The target is a bacterial JAB1/MPN/MOV34 metalloenzyme domain-containing protein.

Target sequence: MNPSDTALEQLLLHAAVQQHISDYTYHCLPEEACGVLIGHSSATSRSVTVTQFIPVKNTAEFPLHSFHLDPVQWTRLVLTEKRIVGLFHSHPHTSPEPSEEDLLQLPSFGGLLQVYAIGSPAASTSYAPGLKPLQLHAYKIIRGTEASELTSDLPSNSWGHPGSECYSLAPIPCKIQIE

Starting minibinder sequence: SNIFVDFTKTKELRDFWKEFMDIVALFMKNGGKNYLLFMKKLTELGRIFHDSGGEVTPEVMKRAKAVLEQLKVIAAQ

Predicted starting complex, target first:
Amino acid sequence: MNPSDTALEQLLLHAAVQQHISDYTYHCLPEEACGVLIGHSSATSRSVTVTQFIPVKNTAEFPLHSFHLDPVQWTRLVLTEKRIVGLFHSHPHTSPEPSEEDLLQLPSFGGLLQVYAIGSPAASTSYAPGLKPLQLHAYKIIRGTEASELTSDLPSNSWGHPGSECYSLAPIPCKIQIE
Amino acid sequence: SNIFVDFTKTKELRDFWKEFMDIVALFMKNGGKNYLLFMKKLTELGRIFHDSGGEVTPEVMKRAKAVLEQLKVIAAQ
């Protein structure tokens, strides 16, 4: 059962996943980091639990300001990994809120994913070498009104279509779960 | 294991995987044009296998091959 359209209320993130995301985000600086969130959903608790982060190479032409998931890695993930629940990317220099470009990409992934996470390096008021503070925001992916998913013709023209599959992001709490 | 569909299991699946990887390589060779559409079709392909629970039937393969042909057209641009 997919909770993204049934009032998903929160994202639960294993502490090891948060640490991995933070480490990878700082490793990629000043470029945007991205990757896939692996986990499971529960209709009973109205939550998605993320148990693993899989980094994906950013192949964007301008990776300081945008991200493109490496198509080779995305291909392997979507065909072989059954527990894909979401997407992560970082904003090295801006707040972790969706940009217009992030929203433009959303239709390319939204049909398979339930959650979206954006992280930004966080400012610190204290000096602590080795700390990698990250401001992490979580969003649920909301599918809008759909035409038919079983459209027999699949033309290459998919840009700018009112009434086609639409996706939006709504903020949800992100909570760290200790195993 | 976390292996969803084992693309090594039959000749048909191995051939499908090889053709698919060749298409992805062509997309990258041609500069990744129409990235958003290509990725959307990749996601549609993944959805076909996810919707079947990883069960690979003749109908699943027919649908998957149809999406693969669309991916080839996009990759060639």

All structures and binding outcomes described here come from computation, and none has been measured.

Trial 1. The starting design is the first parent, meaning the best design so far. What happens when F7Y is made in its N-terminal loop?

Result: Predicted affinity stays about the same. Binder F7 rests against target L79, whereas tyrosine only grazes target T80, and binder V24 loses its contact with target T75. The added hydroxyl seems to be tolerated without offering anything useful, and the parent is kept.

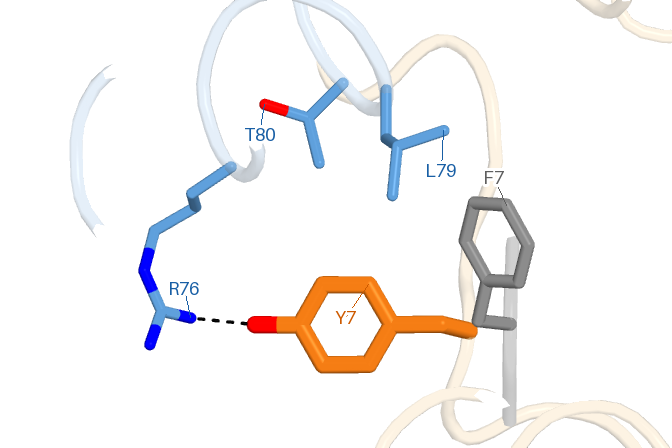
F7Y beside target R76, L79 and T80, with the old side chain in gray, the new one in orange and target residues in blue. The close-ups each come from a single predicted structure, whose polar contacts are dashed; the description keeps to bonds found in a majority of the models.

Trial 2. How does the binder fare with V24L in helix 1 and Y35T in helix 2?

Result: The pair is strongly disfavored by the calculation. Binder V24 touches target P71, V72 and T75, but leucine keeps only T75. Binder Y35 lies against target H68 and hydrogen-bonds to the L69 backbone, while the shorter threonine scarcely reaches H68. Binder M28 also leaves target P71. Poorer coverage around that proline may explain the fall, though neither replacement can be blamed alone. Both are dropped.

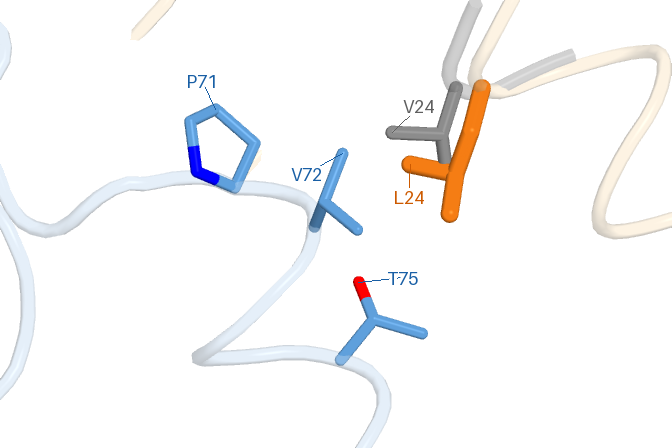
V24L with target P71, V72 and T75.

Trial 3. What follows from N2H in the loop together with Q70N in helix 3?

Result: The variant comes out about level in the prediction. Histidine preserves the hydrogen bond from binder N2 to target R83, leans against that arginine and adds a backbone hydrogen bond with target K82. Binder position 70 has no stable contact either way, and binder T43 slips off target L112. The extra loop contacts bring no net advantage, so the parent stays.

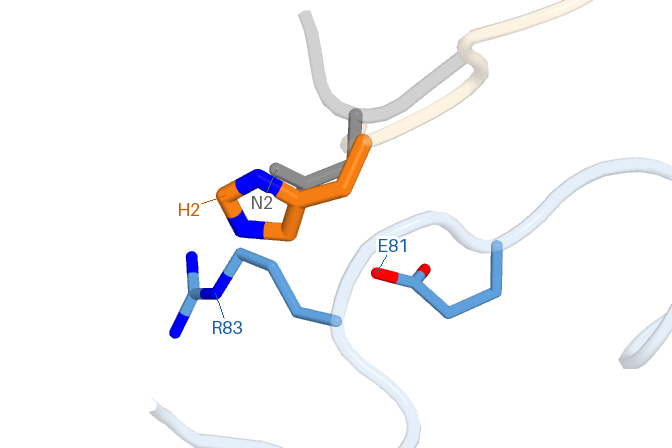
N2H near target E81 and R83.

Trial 4. What is the effect of exchanging two aromatic residues for polar ones, F27S in helix 1 and F49N in helix 2?

Result: The modelled interaction is essentially unchanged. Serine gives up the contact of binder F27 with target P71. Asparagine at binder position 49 still touches target L79 and also hydrogen-bonds to its backbone. Among other shifts, binder L42 reaches target P71, while binder F4 loses its backbone bond to target T80. Gains and losses may cancel, and neither replacement is kept.

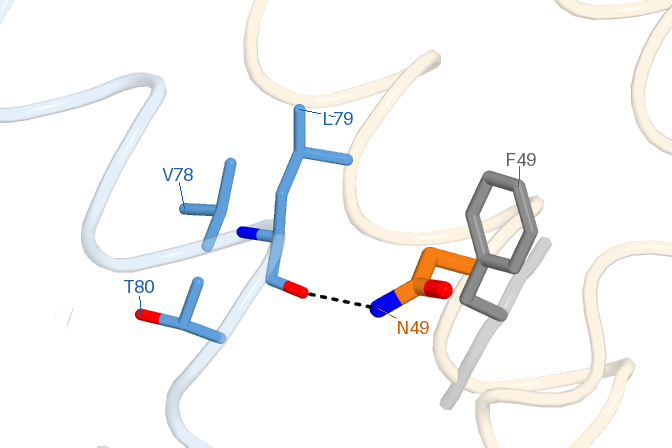
F49N alongside target V78, L79 and T80.

Trial 5. How do I23T in helix 1 and Q70V in helix 3 compare with the parent?

Result: Predicted affinity rises. Neither binder position makes a lasting contact with the target, before or after, so the contacts do not explain the gain. An indirect effect on the binder's helices is possible, but the share of each replacement is unknown. Both are carried forward in the new parent.

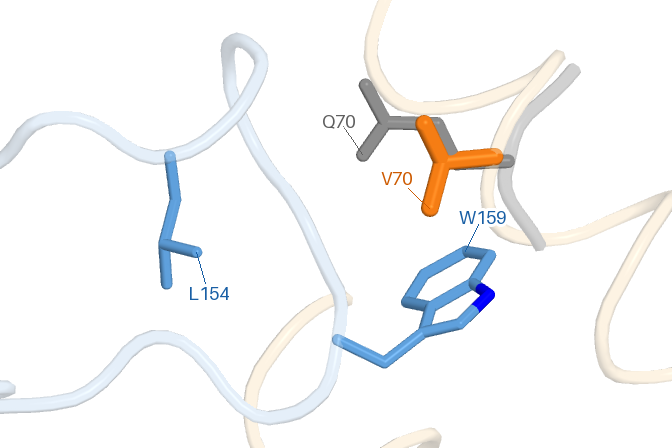
Q70V, drawn with target L154 and W159.

Trial 6. What does F4L in the loop do when combined with R47K in helix 2?

Result: The pair comes out ahead in the prediction. Like binder F4, leucine touches target T80 and K82 and makes a backbone hydrogen bond with T80, but it trades contact with target E81 for the nonpolar L79. Nearby, binder N2 gains a backbone bond to target K82, and binder F7 reaches target T80.

Binder R47 sits near the similarly charged target R143, and its lysine successor settles against target G111. A better-seated loop or a better fit at position 47 could account for the gain. Both replacements join the parent.

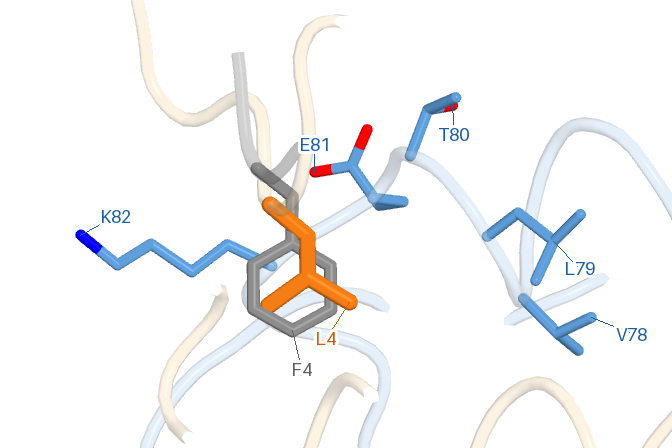
F4L along the target stretch from V78 to K82.

Trial 7. What comes of placing larger side chains on two helices, with V24M and T43F?

Result: The modelled interaction gets much weaker. Binder T43 hydrogen-bonds to target W74 and the S108 backbone while nestling among W74, F109 and L112. Phenylalanine still touches this region but has no hydroxyl for either bond, and binder K40 and K47 lose their contacts with target S108 and G111. Methionine at binder position 24 keeps target P71 and V72 but loses T75. A ring crowding a small, partly polar site is a plausible cause, though V24M may contribute. The parent stands.

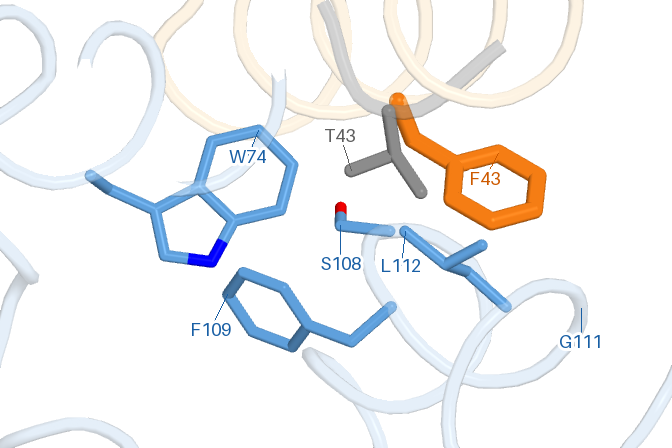
T43F among target W74, S108, F109, G111 and L112.

Trial 8. How does the single replacement M39F in helix 2 turn out?

Result: Predicted affinity falls. Binder M39 fits against target L69, P71, W74 and F109. Phenylalanine retains all of these and adds target S108, yet binder W17 and V24 lose touch with target T80 and T75. The rigid ring may displace helix 1 slightly where flexible methionine can adapt, so more local contact need not mean a better overall fit. Methionine is retained.

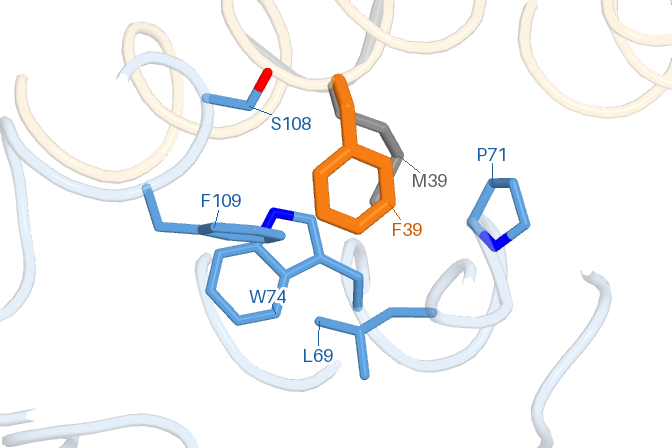
M39F with target L69, P71, W74, S108 and F109.

Trial 9. What happens with I3L, which moves a side-chain branch in the binder's loop?

Result: The calculation shows no real preference. Both isomers only brush target T80 and K82, which suggests that their shape matters little here. The backbone bond between binder N2 and target K82 disappears without evident cost, and the parent is unchanged.

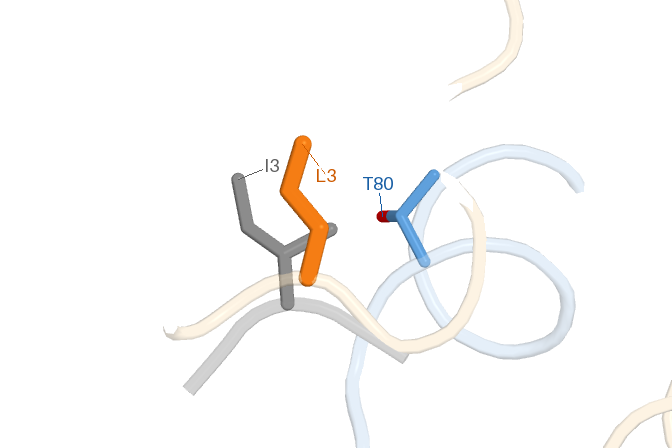
I3L next to target T80.

Trial 10. Where do L36H and T43W, both in helix 2, leave the design?

Result: It comes out far behind in the prediction. Histidine keeps the contact of binder L36 with target Q105, but the backbone hydrogen bond to target S108 is lost. Tryptophan bonds to the backbone of target F109, yet forfeits the bonds from binder T43 to target W74 and S108. Binder K40 and K47 lose their packing, just as with T43F. The recurrence suggests that position 43 has little room for a ring, although neither trial isolates it. Both replacements are discarded.

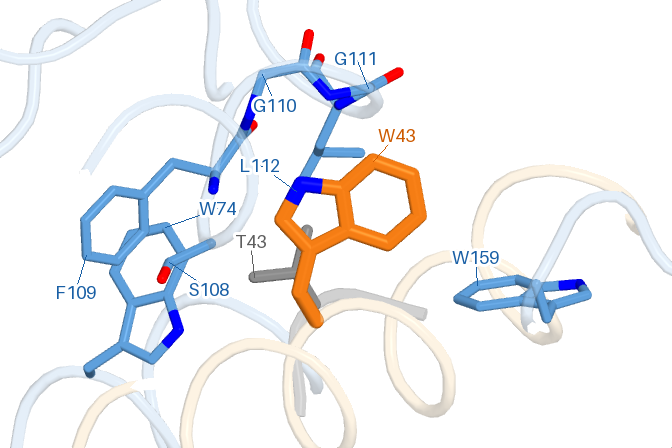
T43W with target W74, S108 through L112, and W159.

Trial 11. What is the outcome of L4F in the loop paired with Y35M in helix 2?

Result: Predicted affinity falls sharply. Phenylalanine at binder position 4 shifts from target L79 back to E81, and the contacts that binder N2 and F7 gain in trial 6 vanish. Methionine at binder position 35 touches target H68 and P71 but cannot donate tyrosine's hydrogen bond to the L69 backbone. The fall is consistent with leucine suiting the loop better, but Y35M may share the responsibility. The parent remains.

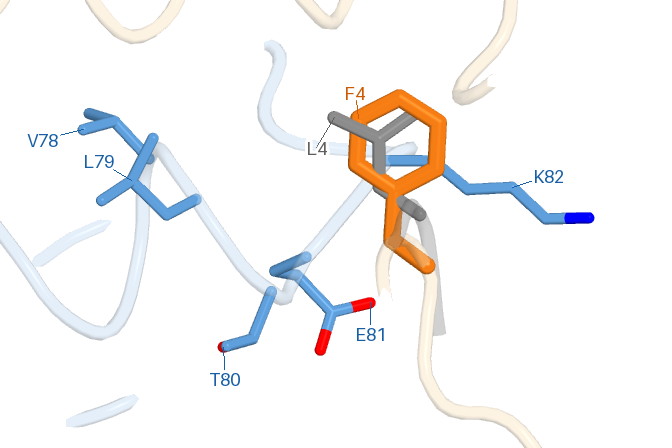
L4F beside target V78, L79, T80, E81 and K82.

Trial 12. How does the binder respond to F20I alone, in helix 1?

Result: The modelled interaction gets stronger. Binder F20 touches target T75 and L79, and isoleucine keeps only L79. However, binder L42 now reaches target T75, and binder K47 reaches target L112. The smaller hydrophobic side chain may let helix 2 settle more closely against the target. Here the gain belongs to a single replacement, and F20I enters the parent.

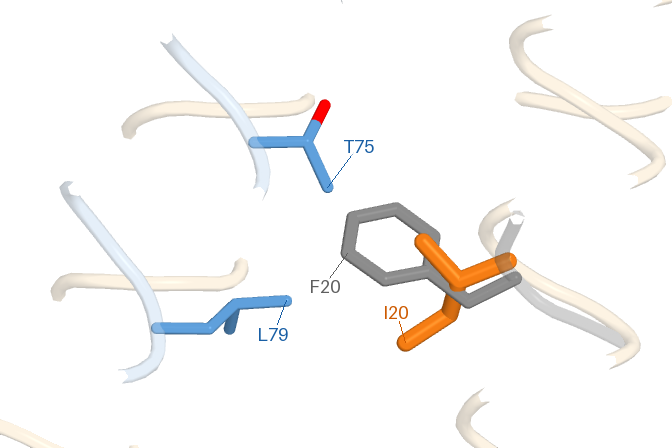
F20I facing target T75 and L79.

Trial 13. What do two glutamines, M21Q in helix 1 and Y35Q in helix 2, do to the prediction?

Result: Predicted affinity holds roughly steady. Binder M21 only skims target V72 and T75, and glutamine there has no consistent partner. Binder Q35 stays against target H68 without the hydrogen bond to L69. That bond therefore looks dispensable in this setting, and its loss alone is unlikely to explain trials 2 and 11. Neither replacement is adopted.

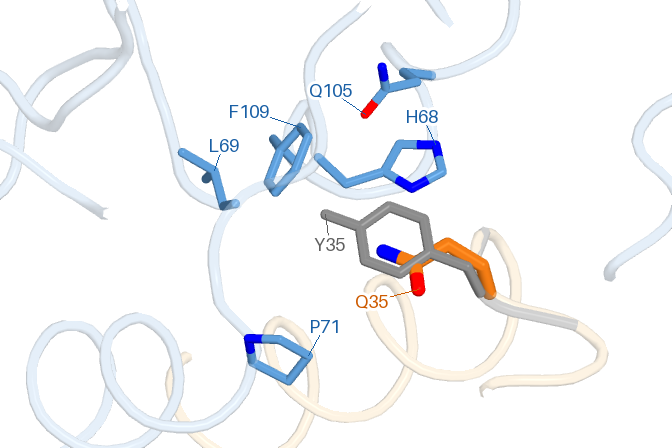
Y35Q with target H68, L69, P71, Q105 and F109.

Trial 14. How does N2E in the loop perform alongside I20L in helix 1?

Result: The calculation rates the variant about equal to the parent. Glutamate turns the hydrogen bond with target R83 into a salt bridge and preserves the backbone bond to target K82. Leucine at binder position 20 touches target T75 instead of L79. The charge pair may add little because water competes for both partners, or the two replacements may offset each other. The parent is kept.

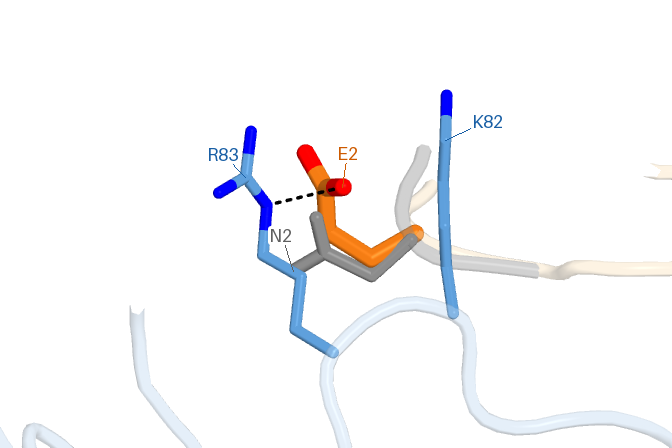
N2E beside target K82 and R83.

Trial 15. What results from the neighboring helix 2 replacements M39L and K40R?

Result: The modelled interaction is about as strong as before. Leucine at binder position 39 keeps target W74 and adds S108, but gives up methionine's reach to L69, P71 and F109. Arginine retains the contact of binder K40 with target S108, touches target P107 and forms a salt bridge with target E165. Its gains might balance the lost packing. Neither is carried forward.

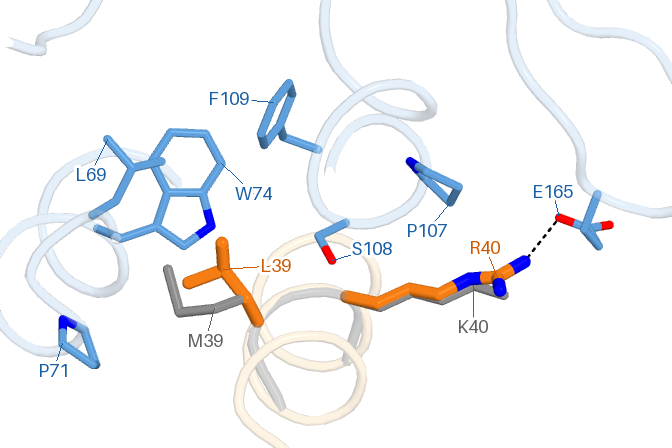
M39L and K40R with target L69, P71, W74, P107, S108, F109 and E165.

Trial 16. What happens when helix 1 takes both M21V and F27I?

Result: Predicted affinity barely moves. Neither new side chain holds a contact, so the faint touch of binder M21 on target V72 and T75 is gone, as is that of binder F27 on target P71. Binder Y35 and W17 reach target P71 and T75, respectively, perhaps compensating. As in trial 4, the ring at position 27 appears replaceable. The parent stays.

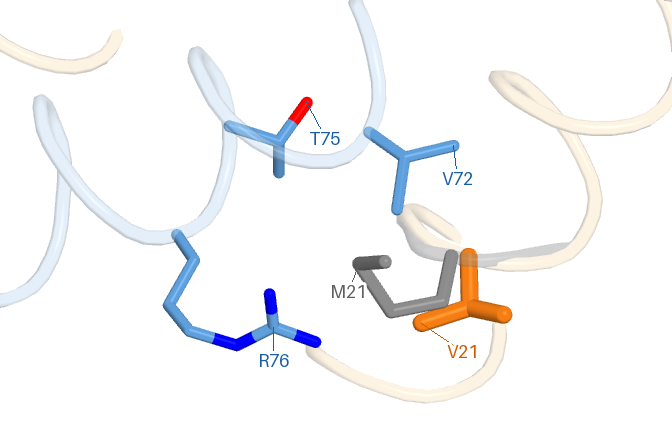
M21V near target V72, T75 and R76.

Trial 17. How does I3L in the loop fare on the current parent when joined by V73A in helix 3?

Result: The prediction is close to a tie. Binder position 3 again just grazes target T80 and K82, and the backbone bond from binder N2 to target K82 is again lost. Binder position 73 has no steady target partner with either side chain. Both sites seem peripheral, and the parent is retained.

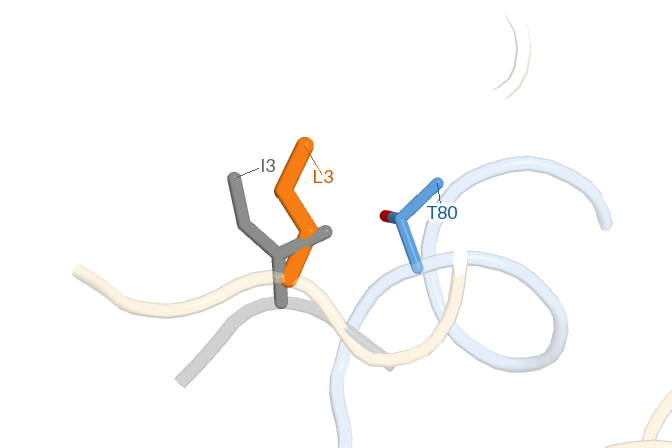
I3L shown with target T80.

The best design overall is the one from trial 12, carrying F4L, F20I, I23T, R47K and Q70V. It comes out far ahead of the start in the prediction, and its interface is modelled with confidence.

Final sequence: SNILVDFTKTKELRDFWKEIMDTVALFMKNGGKNYLLFMKKLTELGKIFHDSGGEVTPEVMKRAKAVLEVLKVIAAQ

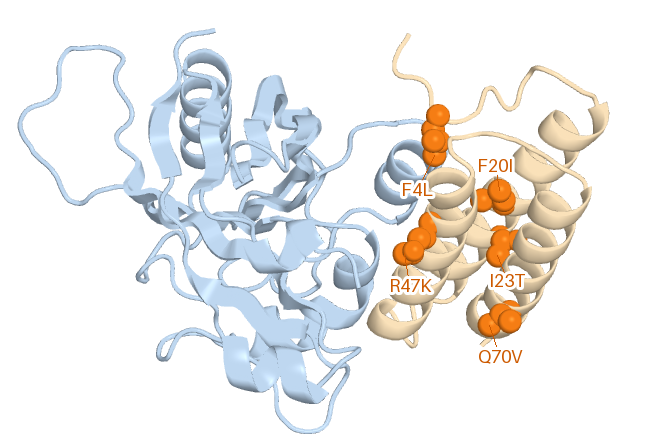
The final complex, with the target in pale blue, the binder in pale orange and side chains that differ from the start as orange spheres.

Against this target, the predictions favor a binder that covers the surface around target P71, W74, L79, F109 and L112 with well-fitted hydrophobic side chains. On binder helix 1, that means W17, a compact V24 and an aliphatic residue rather than phenylalanine at position 20. On helix 2, it means flexible M39 and a small hydrogen-bonding T43, flanked by Y35, L36, K47 and H50. In the loop, the favored designs place binder L4 against target L79, with its backbone bonded to target T80.

The calculations argue against phenylalanine at binder position 39. With less certainty, because the replacements come in pairs, they also argue against aromatic rings at 4 and 43, larger residues at 24, and threonine or methionine at 35. Binder positions 2, 3, 21 and 27 appear tolerant, and variants with added salt bridges to target R83 or E165 show no net predicted gain.